# A nanobody against a plasmid stabilization system protein: eighteen variants at one interface

Target, plasmid stabilization system protein from Opitutae: MKKAVKIVPWVVSDDLQAIYDYHRCFSAEKAERILEEFDRIVALIELNPSLFHERDAGWRVYPFESGTYLLYYRELETMWLVAGVFHARRHPHWIRNLLGQRR

Starting nanobody, numbered sequentially along the chain: QVQLVESGGGLVQAGGSLRLSCAASGITFSFYIFGWYRQAPGKERELVAGIGASGRSTYYADSVKGRFTISRDNAKNTVYLQMNSLKPEDTAVYYCAAEPVGDDYLEYWGQGTQVTVSS

Modelled complex:
């Protein structure tokens, strides 16, 4: 039986909101495509959550098509958790610390 | 030209408080996340607090949780670090850093402000 995918509220309210607000200033179409791509990535994780292998600390990384953003997810006891969407060049220490505090 | 200018550092007795400010110019402030880093002599620079572009998401290192508060004022293009219950271990140079949320890959750093906590 497939585990459900849960999205940490901060992914929508902070991560995606900031990315959307930035891109909407230059292209409403690109801003909407990023949100559509997020939804597609979540659906793909639901279908095949093990597509990407675990990295350090058990996080898996799903890249957006452009390579600009990376989605972070991990397996928990009863679900798959999507816990972050960050710029690919974000300082790794920042990413590790922020993800460690999101549940 | 982008500038991040820290202020508010100084000498304070243990248990005291300081408020650091980071004034940003030359950027669109809302397109950046901000962090306060610190570096003590002989140690590596560490991220102590961070704030998302919207101001809703924050991060704190375990060593400062409950004592430090990060905030941002978009009208003043300024990030703050309220530091309460200061300890000698908080002695360091504190740096403000900005990281982009968009396609721009350039990060920016301030020159730092010294915080010294005496026992």

The structures and every effect on binding described here are computed, taken from a structure prediction model's assessment of the interface; none has been measured.

1. The first mutation is Gly52 to Lys, in CDR2 of the nanobody. In silico, the variant's affinity declines sharply relative to the reference, which is the best design so far and at this point the starting nanobody. The reference is kept. Gly52 makes only slight contact with the target's Asp14. The model finds no dependable placement for the lysine, so no new contact can be credited to it. A likely reason is size: a long, charged chain now has to fit where there was no side chain at all.

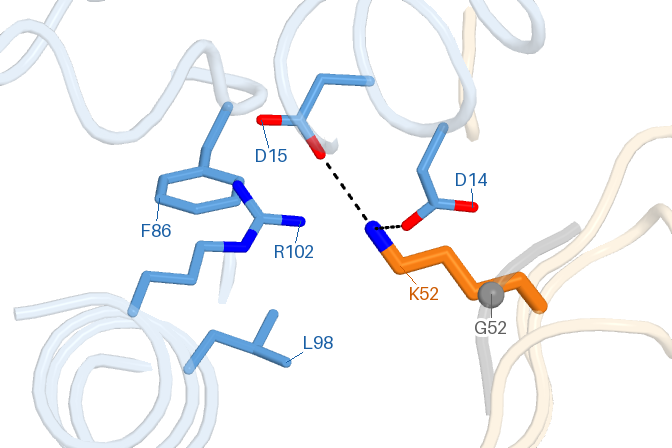
Close-up of the binder's Gly52 to Lys mutation, with the old side chain in gray, the new one in orange, and the target's Asp14, Asp15, Phe86, Leu98 and Arg102 in blue. Here and below, any dashes link polar atoms that lie close in one sampled model; some don't hold up in repeat predictions, and the text doesn't count them.

2. The next variant pairs Ile33 to Val, in CDR1, with Gly102 to Ala, in CDR3. The double substitution is predicted to be neutral with respect to affinity for the target, and the reference is retained. Val33 packs against the target's Arg90 and Trp94, just as Ile33 does. At position 102, glycine's backbone hydrogen bond to the target's His87 gives way to alanine packing on Tyr22 and Tyr69. Two hydrogen bonds elsewhere also disappear, from the side chain of Arg56 to the backbone of Ser13 and from the backbone of Val101 to Tyr69. The new packing may offset these losses, though the pair cannot be separated.

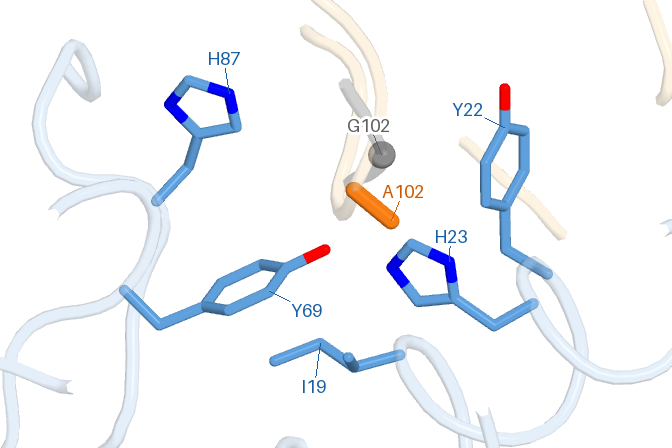
Close-up of the binder's Gly102 to Ala mutation beside the target's Ile19, Tyr22, His23, Tyr69 and His87.

3. Here the same CDR3 glycine changes alone, Gly102 to Ile. If this binder is edited by that mutation, it is predicted to bind the target far less strongly than the reference, which stays in place. Gly102 offers the target's His87 a backbone hydrogen bond, and the model cannot place the isoleucine with any confidence. Bulk is the probable difficulty, since the variant carrying the much smaller alanine holds its predicted affinity.

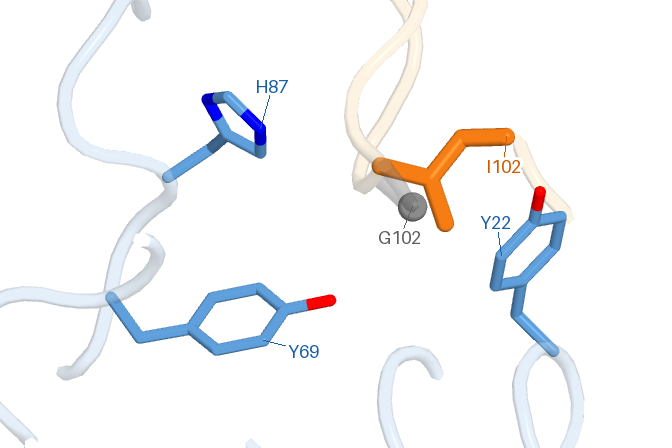
Close-up of the binder's Gly102 to Ile mutation, with the target's Tyr22, Tyr69 and His87.

4. Two CDR3 residues change together, Asp103 to Thr and Tyr105 to Gln. In silico, this variant's affinity declines relative to the reference, and it is not carried forward. Asp103 forms a salt bridge with the target's Lys30, while Tyr105 packs on His87 and Arg89. Neither replacement has a reliable predicted position. Threonine has no charge to offer Lys30 and glutamine has no aromatic ring, so either loss could contribute; this variant does not say which matters.

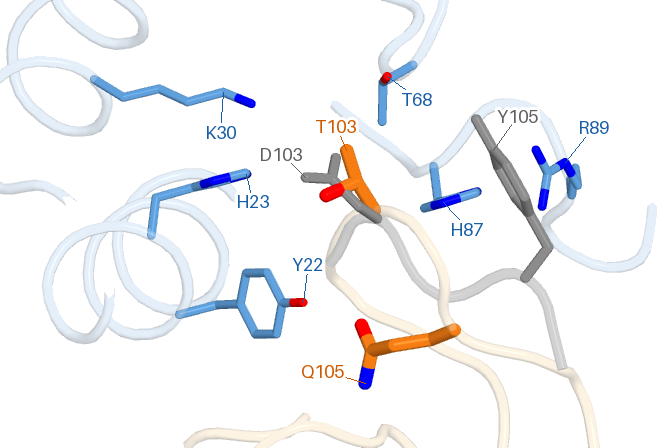
Close-up of the binder's Asp103 to Thr and Tyr105 to Gln mutations, with the target's Tyr22, His23, Lys30, Thr68, His87 and Arg89.

5. This variant joins Phe34 to Asp, in CDR1, with Ser57 to His, in CDR2. The double substitution is predicted to reduce affinity for the target greatly, so the reference is unchanged. Phe34 only grazes the target's Trp94, whereas Ser57 packs on Asp14 and hydrogen-bonds to it. Neither new side chain can be located confidently. Replacing a large hydrophobic residue with a charged one is a plausible source of trouble, but so is the bulkier histidine, and the damage cannot be assigned to one of them.

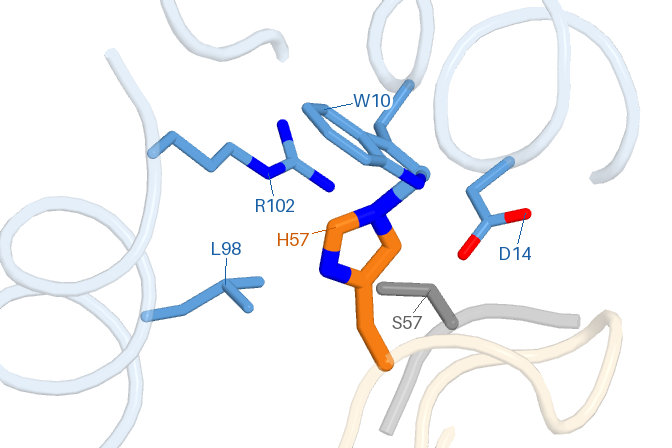
Close-up of the binder's Ser57 to His mutation near the target's Trp10, Asp14, Leu98 and Arg102.

6. Asp103 to Ser now tests position 103 by itself. If this binder is edited by that mutation, it is predicted to bind the target about as strongly as the reference, which remains the design to beat. The salt bridge from Asp103 to the target's Lys30 is gone, and the backbone of Ser103 hydrogen-bonds to His87 instead. The backbone hydrogen bond from Val101 to Tyr69 is also lost. The neutral result suggests that the charge pair with Lys30 is not indispensable in this context.

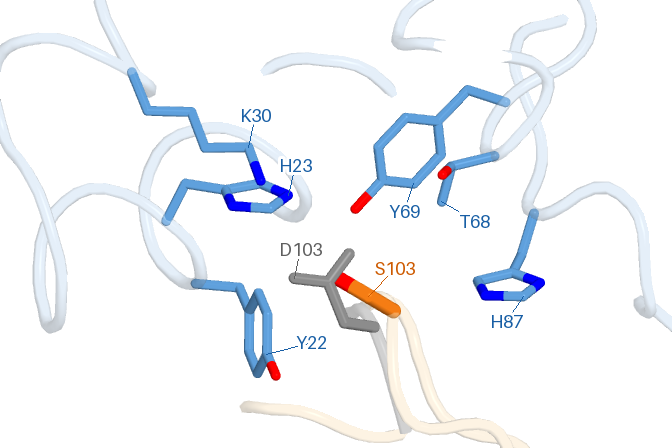
Close-up of the binder's Asp103 to Ser mutation, with the target's Tyr22, His23, Lys30, Thr68, Tyr69 and His87.

7. In CDR1, the mutation is Phe31 to Tyr, which adds a single hydroxyl group. In silico, the variant's affinity declines relative to the reference, and the phenylalanine stays. Phe31 packs on the target's Tyr22 and Cys25. Tyr31 keeps Tyr22 but exchanges Cys25 for Phe26, and the hydrogen bond from the side chain of Arg56 to the backbone of Ser13 is lost. The added polarity may suit this largely nonpolar contact less well.

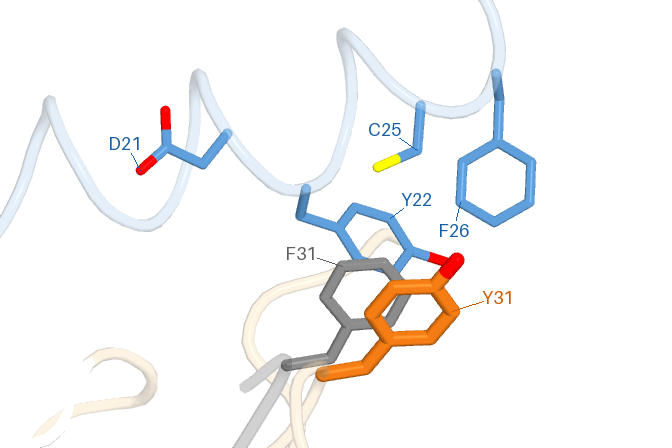
Close-up of the binder's Phe31 to Tyr mutation against the target's Asp21, Tyr22, Cys25 and Phe26.

8. Position 102 is changed again, this time from Gly102 to Phe. The substitution is predicted to reduce affinity for the target severely, and the reference keeps its glycine. As before, what is at stake is the backbone hydrogen bond to the target's His87, and the phenylalanine has no trustworthy position in the model. The result agrees with that for isoleucine: a large side chain appears to be poorly accommodated here, whether aromatic or aliphatic.

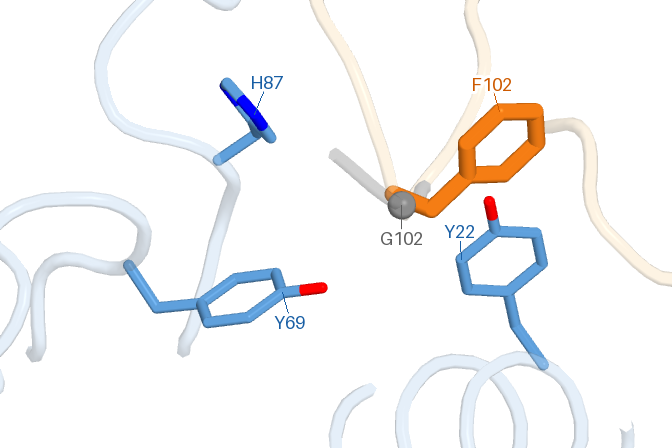
Close-up of the binder's Gly102 to Phe mutation, with the target's Tyr22, Tyr69 and His87.

9. The CDR3 mutation Glu99 to Leu replaces an acid with a hydrophobic residue. If this binder is edited in this way, it is predicted to bind the target far less strongly than the reference, and the change is dropped. Glu99 forms a salt bridge with the target's Arg90, and its side chain also hydrogen-bonds to the backbone of His91. Leucine can do neither, and its placement is uncertain. The loss of negative charge beside an arginine is the likeliest explanation.

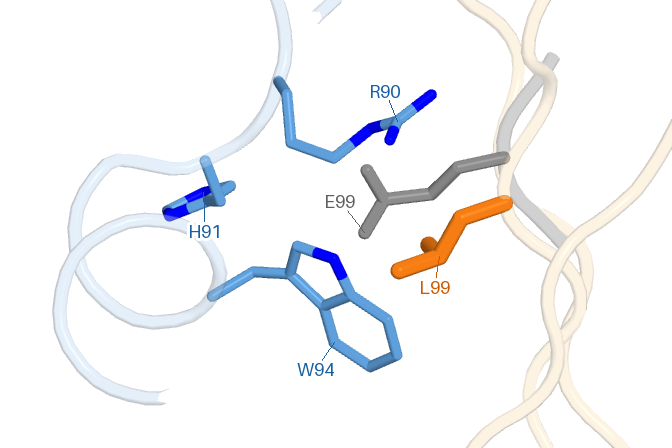
Close-up of the binder's Glu99 to Leu mutation, with the target's Arg90, His91 and Trp94.

10. Gly50 to Phe puts a large aromatic ring at the edge of CDR2. In silico, the variant's affinity declines relative to the reference, so the glycine is retained. Gly50 has little more than a passing contact with the target's Trp94, while Phe50 packs on both Trp94 and Leu98. The contacts therefore do not explain the decline. They do show that added hydrophobic packing is no guarantee of better predicted binding.

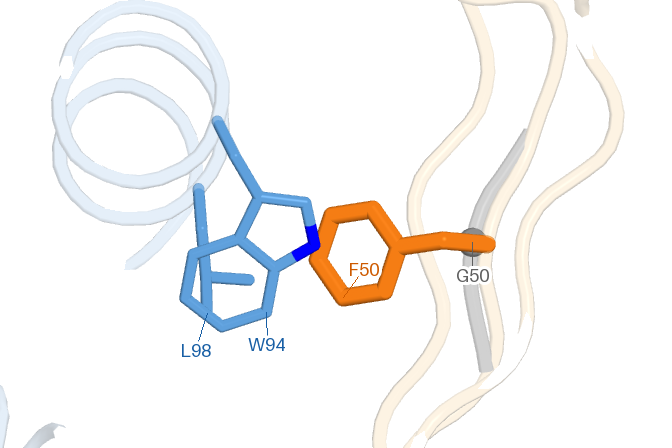
Close-up of the binder's Gly50 to Phe mutation beside the target's Trp94 and Leu98.

11. Tyr59 to Phe, in CDR2, removes one hydroxyl group. The substitution is predicted to enhance affinity for the target by a large margin, and this variant becomes the new reference. Tyr59 hydrogen-bonds to the target's Asn97 and packs on Asn97 and Gln101. Phe59 gives up the hydrogen bond, keeps both packing contacts and adds Trp94 and Leu98. Nearby, Leu47 now packs on His93, and the backbone of Ser57 gains a hydrogen bond to Asp14. A less polar ring probably suits the surface formed by Trp94 and Leu98.

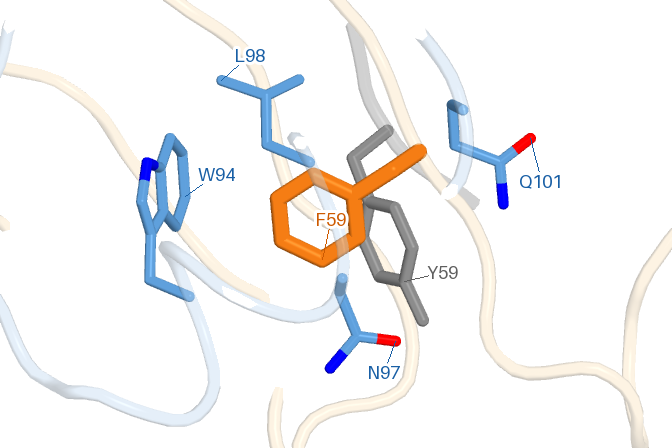
Close-up of the binder's Tyr59 to Phe mutation against the target's Trp94, Asn97, Leu98 and Gln101.

12. The same kind of exchange is made in CDR3, Tyr105 to Phe. If the new reference is edited by this mutation, it is predicted to bind the target about as strongly as before, so the reference stands. Tyr105 packs on the target's His87 and Arg89, and its side chain hydrogen-bonds to the backbone of Arg89. Phe105 preserves the packing without that bond, and Leu47 no longer packs on Trp94. The aromatic ring seems to matter more here than the hydroxyl.

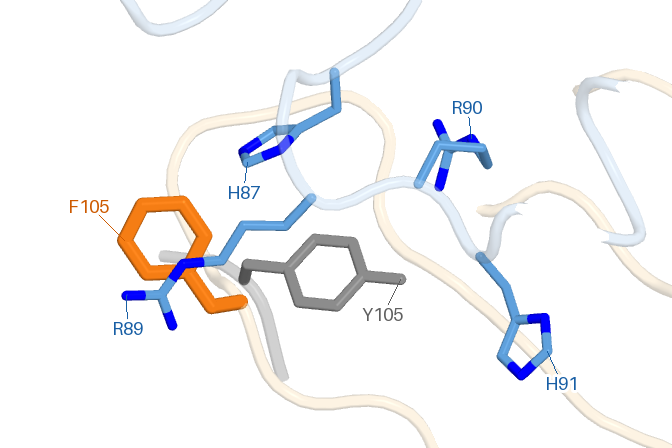
Close-up of the binder's Tyr105 to Phe mutation, with the target's His87, Arg89, Arg90 and His91.

13. Val101 to Ile enlarges a CDR3 side chain by one carbon. In silico, the variant's affinity declines relative to the reference, and valine remains. Val101 packs on the target's Ala18 and Tyr22. Ile101 packs on Ala18 and Ile19, with a backbone hydrogen bond to Tyr69. Phe31 additionally reaches Phe26, but the backbone of Ser54 loses its hydrogen bond to Asp14. The contacts are mixed; one possible reading is that even this small increase in size disturbs the fit.

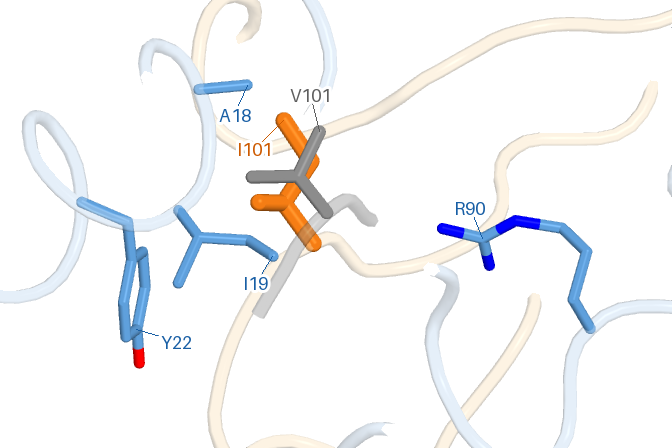
Close-up of the binder's Val101 to Ile mutation, with the target's Ala18, Ile19, Tyr22 and Arg90.

14. A larger replacement follows at the same position, Val101 to Phe. The substitution is predicted to reduce affinity for the target drastically, and the reference is untouched. The valine's packing on Ala18 and Tyr22 of the target has no reliable counterpart, because the model does not settle the phenylalanine in a credible position. Size again offers the simplest explanation, with the aromatic ring faring worse than isoleucine.

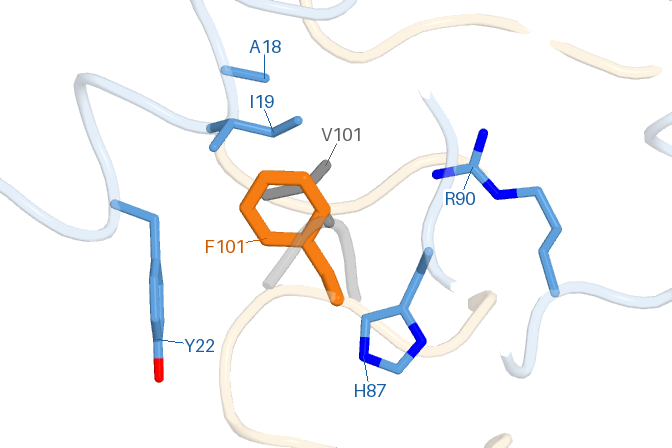
Close-up of the binder's Val101 to Phe mutation, with the target's Ala18, Ile19, Tyr22, His87 and Arg90.

15. This variant combines Glu99 to Ser with Tyr105 to Leu, both in CDR3. If the reference is edited by the pair, it is predicted to bind the target far less strongly, and neither mutation is kept. Glu99 packs on the target's Arg90 and His91, forms a salt bridge with Arg90 and hydrogen-bonds to the backbone of His91. Tyr105 packs on His87 and Arg89 and hydrogen-bonds to the backbone of Arg89. Neither replacement is confidently placed. Serine's lack of charge probably contributes, in keeping with the Glu99 to Leu result, but the share due to leucine is unknown.

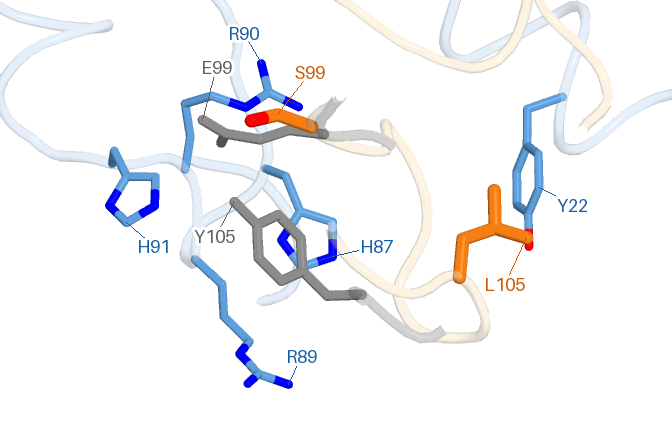
Close-up of the binder's Tyr105 to Leu and Glu99 to Ser mutations, with the variant laid onto the earlier design's pose and the target's Tyr22, His87, Arg89, Arg90 and His91 drawn.

16. In CDR2, Ser54 to Leu trades a small polar side chain for a larger hydrophobic one. In silico, the variant's affinity improves over the reference, and it becomes the reference in turn. Ser54 hydrogen-bonds to the target's Asp14 through both its backbone and its side chain. Leu54 keeps the backbone bond and packs on Asp14, Gln17 and Ala18. The backbone of Arg56 also gains a hydrogen bond to Asp14, and Ser57 now packs on Trp10. The broader nonpolar contact plausibly outweighs the lost side-chain bond.

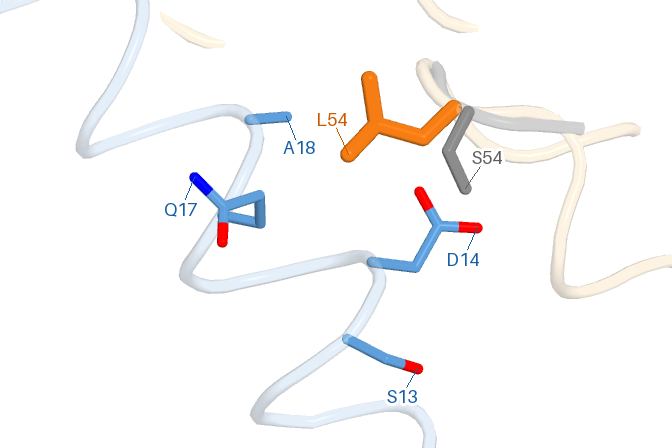
Close-up of the binder's Ser54 to Leu mutation against the target's Ser13, Asp14, Gln17 and Ala18.

17. Position 101 is examined once more with Val101 to Tyr. The substitution is predicted to reduce affinity for the target profoundly, and the reference is kept. Tyr101 still packs on the target's Ala18, Ile19 and Tyr22, as valine does, but the backbone hydrogen bond to Tyr69 is lost. The effects spread into CDR2: Leu54 loses its backbone hydrogen bond to Asp14 and its packing there, and the backbone of Arg56 loses its bond to Trp10. The larger side chain may be displacing neighboring parts of the interface.

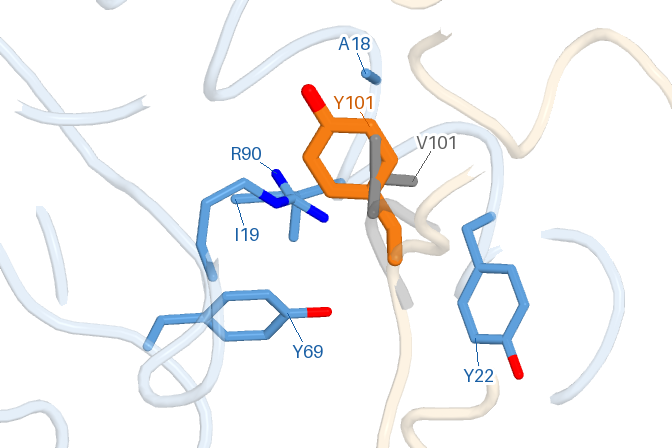
Close-up of the binder's Val101 to Tyr mutation, with the target's Ala18, Ile19, Tyr22, Tyr69 and Arg90.

18. The last variant joins Arg56 to Lys, in CDR2, with Pro100 to Gly, in CDR3. If the reference is edited by both, it is predicted to bind the target more strongly, and the pair is carried forward. Lys56 keeps the backbone hydrogen bonds to the target's Trp10 and Asp14 and the packing on Asp14, but loses the side-chain bond to the backbone of Ser13 and the packing there. Gly100 keeps its backbone hydrogen bond to Arg90. Asp103 newly packs on His23. These contacts do not clearly explain the gain, and it cannot be assigned to either mutation.

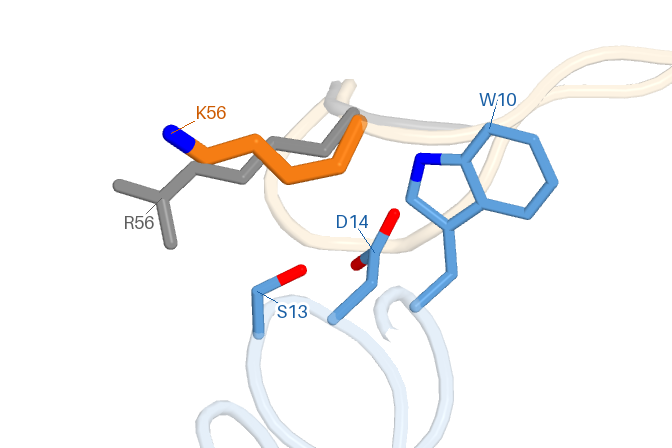
Close-up of the binder's Arg56 to Lys mutation, with the target's Trp10, Ser13 and Asp14.

The best design overall is this last variant, which carries Ser54 to Leu, Arg56 to Lys, Tyr59 to Phe and Pro100 to Gly, and is predicted to bind far more strongly than the starting nanobody.

Final nanobody: QVQLVESGGGLVQAGGSLRLSCAASGITFSFYIFGWYRQAPGKERELVAGIGALGKSTFYADSVKGRFTISRDNAKNTVYLQMNSLKPEDTAVYYCAAEGVGDDYLEYWGQGTQVTVSS

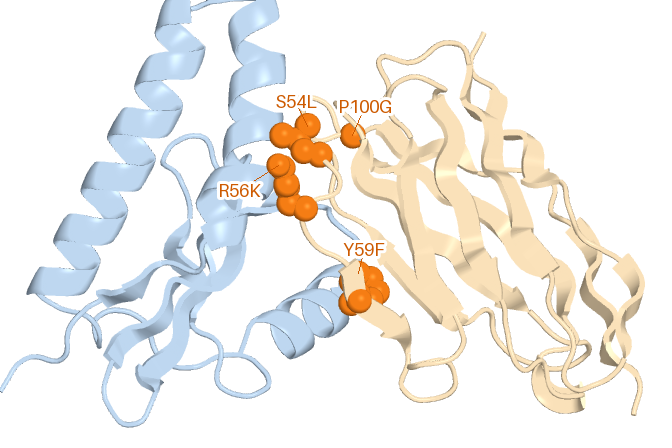
The whole final complex, with the target in pale blue, the binder in pale orange, and the side chains that differ from the start shown as orange spheres.

Taken together, the predictions favor a binder that meets this target with two kinds of chemistry. CDR2 supplies much of the nonpolar contact. Position 59 favors phenylalanine over tyrosine, set against the target's Trp94, Asn97, Leu98 and Gln101, and position 54 favors leucine over serine, beside Asp14, Gln17 and Ala18. In CDR1, position 31 favors phenylalanine over tyrosine, next to Tyr22 and Cys25.

CDR3 adds charge and a close fit. Glutamate at position 99 is the clearest polar requirement, facing Arg90 and His91: leucine alone is heavily penalized, and serine also fails in a pair. Position 105 keeps its predicted affinity with either tyrosine or phenylalanine, which points to an aromatic ring; glutamine and leucine appear only in weaker double variants. Aspartate at 103 can pair with Lys30, yet serine is tolerated in the starting design.

Size deserves the most caution. Position 101 favors valine, with isoleucine predicted worse and phenylalanine and tyrosine much worse. Position 102 favors glycine, perhaps alanine, but not isoleucine or phenylalanine. Glycine is also preferred to lysine at 52 and to phenylalanine at 50, even though that phenylalanine gains contacts. Lysine at 56 and glycine at 100 are favored only as a pair, and the penalty for aspartate at 34 with histidine at 57 likewise remains unassigned. The predictions thus favor adding nonpolar surface at 54 and 59, preserving the acid at 99, and avoiding bulk at 50, 52, 101 and 102.